# Designing a minibinder against the venom factor NTR domain

The target is the NTR domain of venom factor from Crotalus adamanteus.

Target sequence: CSLLNQQKKIDLQLRIQKACEPNVDYVYKAKLLRIEEKDASDIYVMDVLEVIKGGTDRNPQAKPRQYVSQRKCQEALNLKVNNDYLIWGLSSDLWHKKDEISYLITRNTWIERWPNEDECQDEEFQNLCNDFTQLSNTLTIFGC

Starting binder sequence: NPSPFLSSAARRRARFIARLIRRAKRRIRKFKRLIRAGSANAARYRRLIKKAKRFIRSLRAQQ

Backbone model:
Amino acid sequence: CSLLNQQKKIDLQLRIQKACEPNVDYVYKAKLLRIEEKDASDIYVMDVLEVIKGGTDRNPQAKPRQYVSQRKCQEALNLKVNNDYLIWGLSSDLWHKKDEISYLITRNTWIERWPNEDECQDEEFQNLCNDFTQLSNTLTIFGC
Amino acid sequence: NPSPFLSSAARRRARFIARLIRRAKRRIRKFKRLIRAGSANAARYRRLIKKAKRFIRSLRAQQ
């Protein structure tokens, strides 16, 4: 598995354009709480810290959300517990089971690590952190 | 236009940030008009004005 969106360096304007595409249902800042391994899949339990763009899930912060990926994608995703992520995807990736909402990780899912506070003070990450913050401010103040 | 001594990419970023600042100022003026008109959402608009002012400050710090 390959997340094609992570192969390119993009600027703030392009991030806003992509996040605001009509088929993008949600945009969150989320923290990975834990990984639950199943037979053929991995479940990434995410705490939605910020709703940058809301969609089909009416209250994504009510409780942690399950993000489901194929086991074969584990190495390529390389997600780490306690890291924060910018994550977005399509409404078609949402699954409703027994009053719970699960999110599929597909080729259309955007996942990018959000640096921590200490990293954001470093010149290497300062621009990225500013871009993420400005993306959040832009969408929450103006919408798309 | 931004300084000619900046790279092409840096000039594009500076213009985009300037555009965001202008949009935020315009939004603040809109919220102030709605408050003066007696909107039932006046408290929400006051909070959005505060958020937009912090946003402008953050954008200016990136200069």

Every structure and outcome described here is a computed prediction, and none has been measured experimentally.

## Round 1: R19Y

R19Y is predicted to make the binder slightly more potent at binding than the starting design. The start has no reliably modelled position on the target, so there are no earlier contacts to compare. Tyr19, in the binder's first helix, makes no lasting contact either, leaving the small gain unexplained. This variant becomes the incumbent, the design to beat.

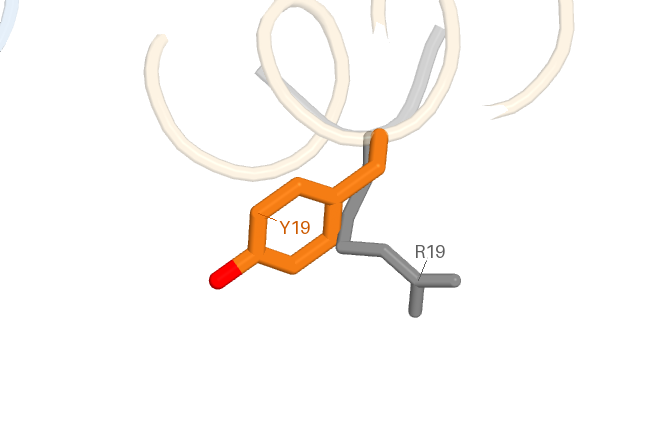
R19Y is shown with the old side chain gray and the new one orange; target residues, blue in close-ups, are too distant to appear. These views use one predicted model apiece and draw its polar contacts as dashes; the discussion ignores those that don't recur across predictions.

## Round 2: R23K and L48Y

Following R23K and L48Y, predicted affinity stays about level with the incumbent's. Binder Lys23 rests against target Phe142 as the arginine did; both offer a long aliphatic stem to an aromatic ring. In the binder's second helix, Leu48 had no stable contact, whereas Tyr48 touches target Ile141 and hydrogen-bonds to its backbone. The added contacts bring no clear benefit, and neither substitution is kept.

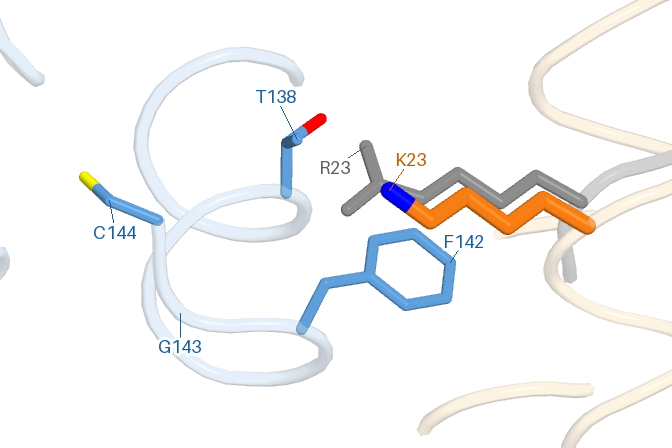
R23K is shown with target Thr138, Phe142, Gly143 and Cys144.

## Round 3: R23I, R27M and S58V

In the variant with R23I, R27M and S58V, modelled recognition of the target is poorer than in the incumbent. Binder Arg23 and Arg27 had flanked target Phe142, with Arg27 also hydrogen-bonding to the backbone of target Ile141. Binder Ser58 had hydrogen-bonded to target Gln134. Nonpolar replacements cannot reproduce those bonds, which may be why the variant has no dependable placement, although no single substitution can be blamed. The incumbent stays.

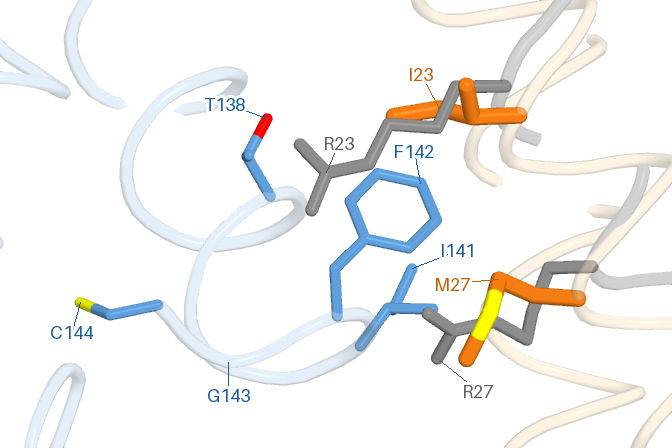
R27M and R23I are shown with target Thr138, Ile141, Phe142, Gly143 and Cys144.

## Round 4: R27V, A52L and Q62T

The prediction for R27V, A52L and Q62T is that binding is down against the incumbent. The complex is too uncertain to reveal new contacts. The short, β-branched Val27 and Thr62 may fail to reach their predecessors' target partners: Ile141 and Phe142 for binder Arg27, and Asn130 for binder Gln62. Such side chains also suit helices less well. The effect of enlarging binder Ala52, which grazed target Ile141, cannot be separated out. All three are dropped.

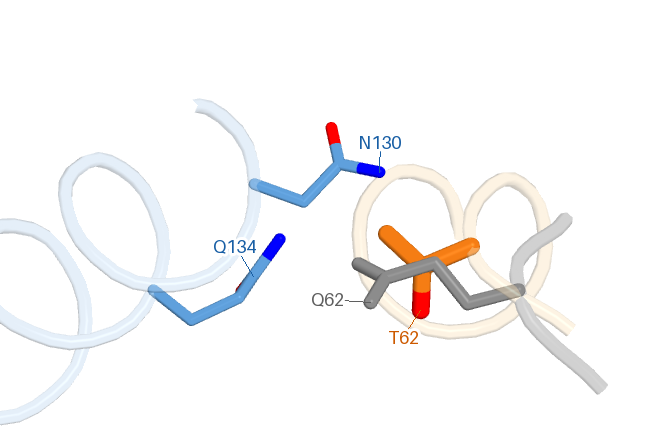
Q62T is shown with target Asn130 and Gln134.

## Round 5: R23K, K50R and A52L

R23K, K50R and A52L are expected to make the binder more potent than the incumbent. Binder Leu52 now sits against target Ile141, which alanine scarcely reached. Binder Lys23 keeps the contact with target Phe142, position 50 has no persistent partner before or after, and Arg27 loses its hydrogen bond to the target backbone. A fuller hydrophobic fit at position 52 is a plausible cause, though it is not isolated and did not rescue the round 4 variant. All three substitutions carry forward.

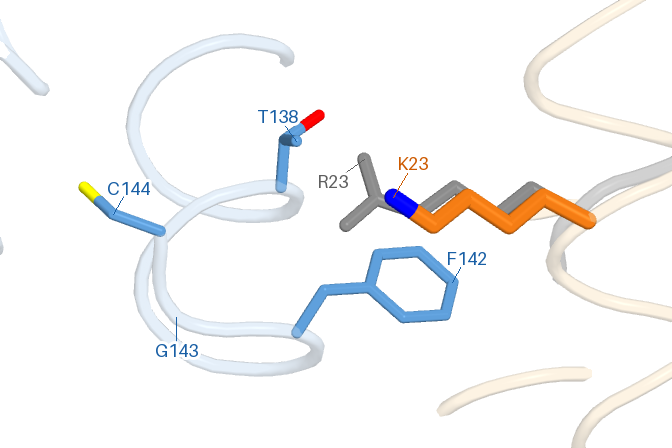
R23K appears beside target Thr138, Phe142, Gly143 and Cys144.

## Round 6: A24Y and Q62L

After A24Y and Q62L, computed affinity falls far below the incumbent's. No trustworthy bound arrangement emerges. Binder Ala24 had only brushed target Phe142, and a tyrosine may be too bulky there. Binder Gln62 had lain against target Asn130 and Gln134, polar neighbours that may suit leucine poorly. Either substitution could be responsible, and both are discarded.

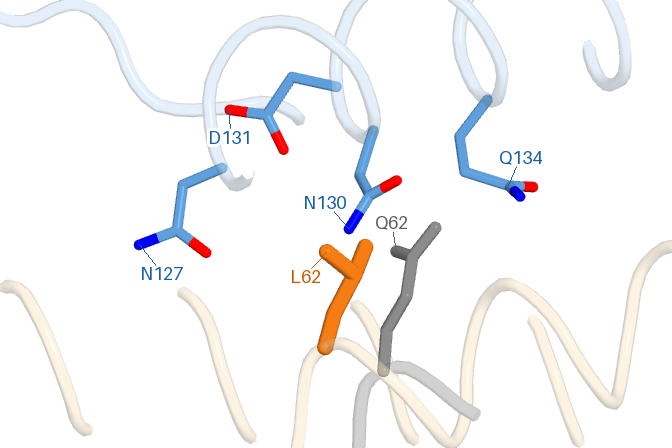
Q62L is shown with target Asn127, Asn130, Asp131 and Gln134.

## Round 7: R13Y

In the R13Y variant, predicted recognition is poorer than in the incumbent. Arg13, in the binder's first helix, had formed a salt bridge with target Asp131. The neutral tyrosine merely skims target Asp11, Leu12 and Asp131. Elsewhere, binder Arg27 regains its hydrogen bond to target Ile141 and binder Phe55 reaches target Thr138, while binder Gln62 leaves target Asn130. Losing the charge pair probably outweighs the gains. Arg13 stays.

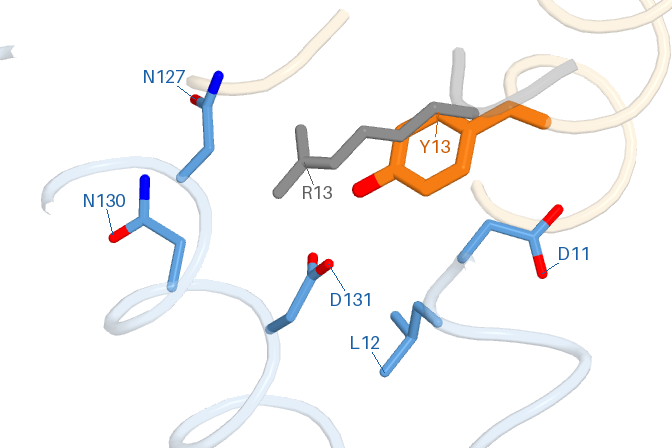
R13Y is shown with target Asp11, Leu12, Asn127, Asn130 and Asp131.

## Round 8: K23I, F55A and L59T

For K23I, F55A and L59T, modelled binding is sharply down from the incumbent. Binder Phe55 had covered target Gln134, Asn137, Ile141 and Phe142, while binder Leu59 met target Gln134 and binder Lys23 met target Phe142. The variant cannot be placed reliably. Shrinking two second-helix side chains plausibly removes too much packing surface, though K23I may contribute. None is retained.

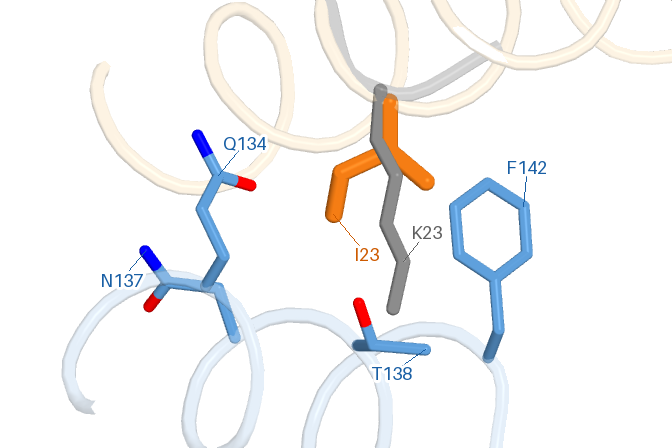
K23I is shown with target Gln134, Asn137, Thr138 and Phe142, with the old binder overlaid on the new pose.

## Round 9: L48Y and F55M

L48Y and F55M are predicted to make the binder grip more tightly than the incumbent. Binder Met55 keeps target Asn137 and Phe142 but gives up the phenylalanine's contacts with target Gln134 and Ile141. Binder position 48 has no consistent contact before or after. Flexible methionine may fit this partly polar surface more comfortably, but the contacts alone do not explain the gain. Both substitutions join the incumbent.

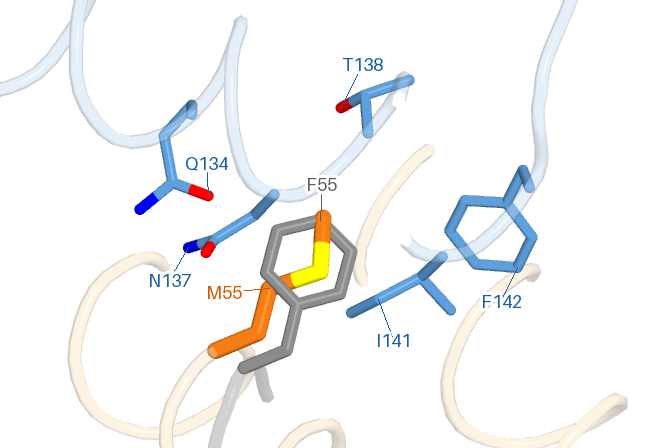
F55M is shown with target Gln134, Asn137, Thr138, Ile141 and Phe142.

## Round 10: L59R

Following L59R, predicted affinity drops steeply relative to the incumbent. Binder Leu59 had nestled against target Gln134, and with arginine there is no credible docked structure. Although glutamine has a polar tip, its methylene groups can pack against leucine. A longer, charged side chain may be difficult to bury in the same space. Leu59 is retained.

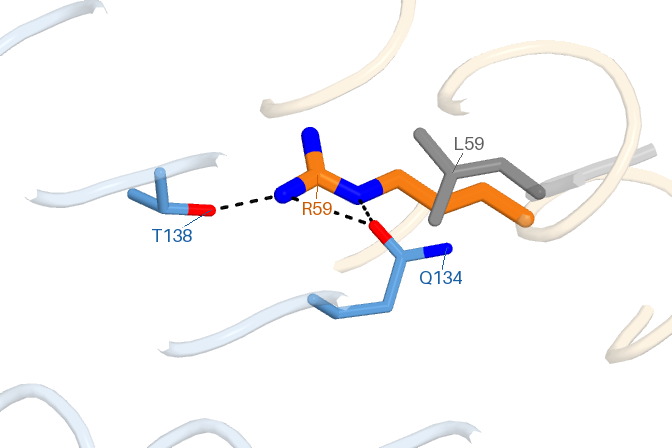
L59R is shown with target Gln134 and Thr138.

## Round 11: F16L

In the F16L variant, computed recognition is far poorer than in the incumbent. Phe16, in the binder's first helix, had spanned target Leu12, Gln13 and Ile16. With leucine, the binder's placement becomes uncertain. Since leucine is also hydrophobic, this patch appears to need the size or flat shape of the ring. The substitution is rejected.

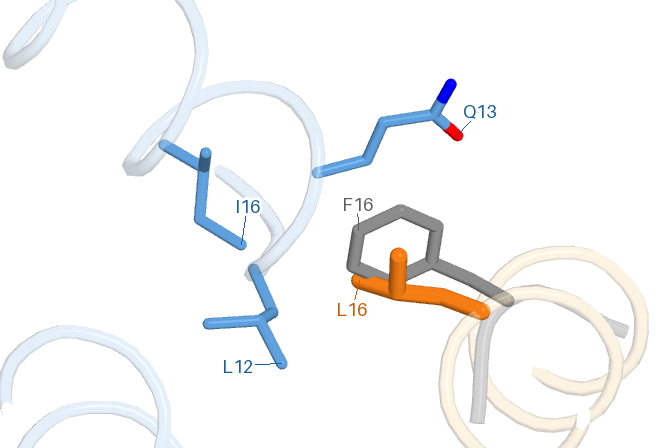
F16L is shown with target Leu12, Gln13 and Ile16.

## Round 12: F16Q, M55L and L59H

The prediction for F16Q, M55L and L59H is that binding is far below the incumbent's. Again no convincing complex forms. The binder loses both Phe16, its ring against target Leu12, Gln13 and Ile16, and Leu59, its contact with target Gln134. Each position was sensitive when changed alone, so these polar replacements are likely causes. Any effect of replacing binder Met55, beside target Asn137 and Phe142, is masked. The incumbent is unchanged.

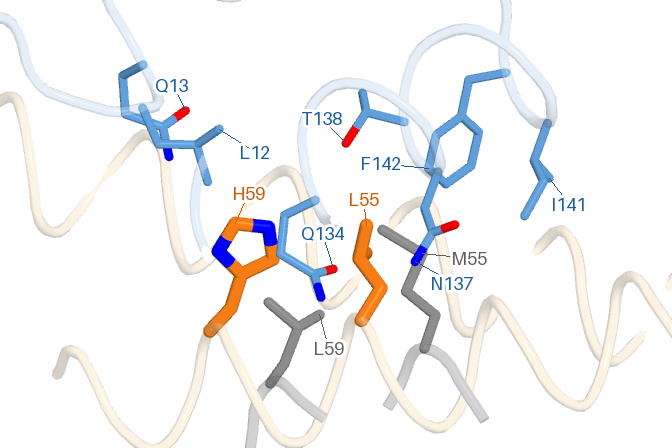
M55L and L59H are shown with target residues including Gln134, Asn137, Thr138, Ile141 and Phe142.

## Round 13: A24S, R27Y and K51R

A24S, R27Y and K51R are expected to make the binder far more potent than the incumbent. Binder Lys51 had touched only target Ile141. Arg51 keeps that contact, reaches target Thr140 and hydrogen-bonds to target Asn137, as suits its broad guanidinium group. Binder Tyr27 replaces arginine against target Phe142, pairing two aromatic side chains, while Ser24, like alanine, just grazes that target residue.

Binder Phe31 and Tyr48 also settle onto target Ile141, although binder Met55 leaves target Phe142 and binder Gln62 leaves target Asn130. Better enclosure of Ile141 may underlie the gain, but the credit belongs to the three substitutions together, and all are kept.

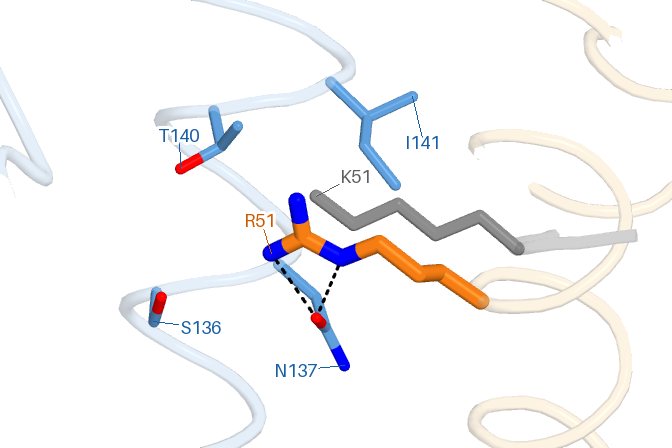
K51R is shown with target Ser136, Asn137, Thr140 and Ile141.

## Round 14: P2N, S8P and I17N

With P2N, S8P and I17N, modelled affinity rises above the incumbent's. Binder position 2 lies in a loop and positions 8 and 17 in the first helix, and none holds a target contact before or after. However, binder Arg13 gains packing against target Leu12, and binder Met55 returns to target Phe142. The benefit may be indirect, perhaps through a small shift of the helices. All three carry forward.

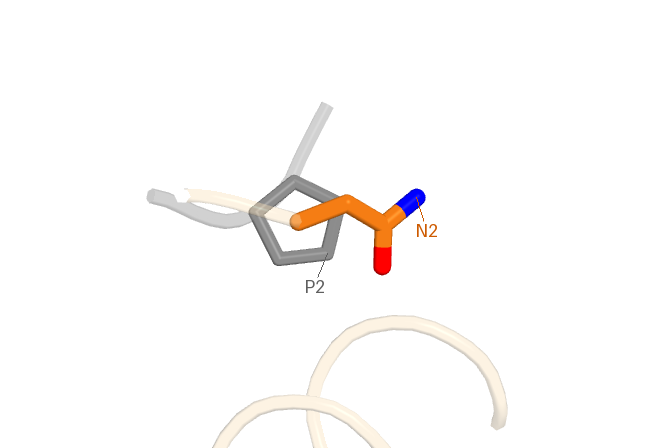
P2N is shown, with no target residue near enough to be drawn.

## What this target wants from a binder

The round 14 design is the best overall and is predicted to bind far better than the start, with a confidently modelled interface.

Final binder sequence: NNSPFLSPAARRRARFNAYLIRKSKRYIRKFKRLIRAGSANAARYRRYIRRLKRMIRSLRAQQ

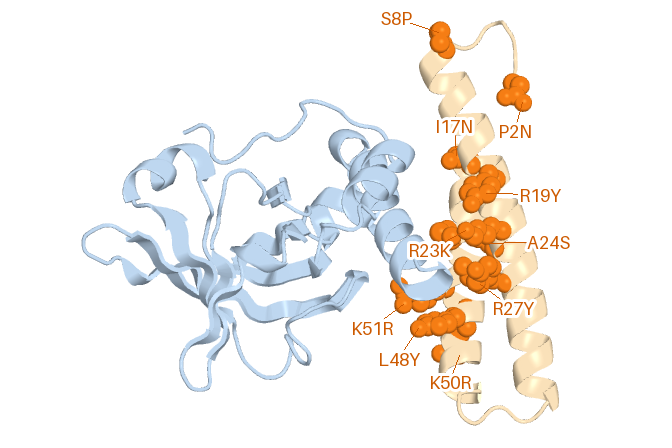
The whole final complex is shown with the target pale blue, the binder pale orange and side chains that differ from the start as orange spheres.

The predictions favor surrounding target Ile141 and Phe142 with rings and long aliphatic segments. The binder supplies Lys23, Tyr27 and Phe31 from its first helix, and Tyr48, Arg51, Leu52 and Met55 from its second. They also favor an aromatic ring at binder position 16, over target Leu12, Gln13 and Ile16, and leucine at binder position 59, against target Gln134.

Around this packing, the favored design places polar partners. Binder Arg13 forms a salt bridge with target Asp131, binder Arg13 and Ser58 hydrogen-bond to target Gln134, and binder Arg51 hydrogen-bonds to target Ser136 and Asn137.

The clearest things to avoid in the binder come from single substitutions: trading the charge of Arg13 for tyrosine, reducing Phe16 to leucine, and replacing Leu59 with arginine. The predictions also lean against β-branched residues at binder positions 23, 27, 58, 59 and 62, tyrosine at 24, alanine at 55 and leucine at 62, though these were tried only in combinations.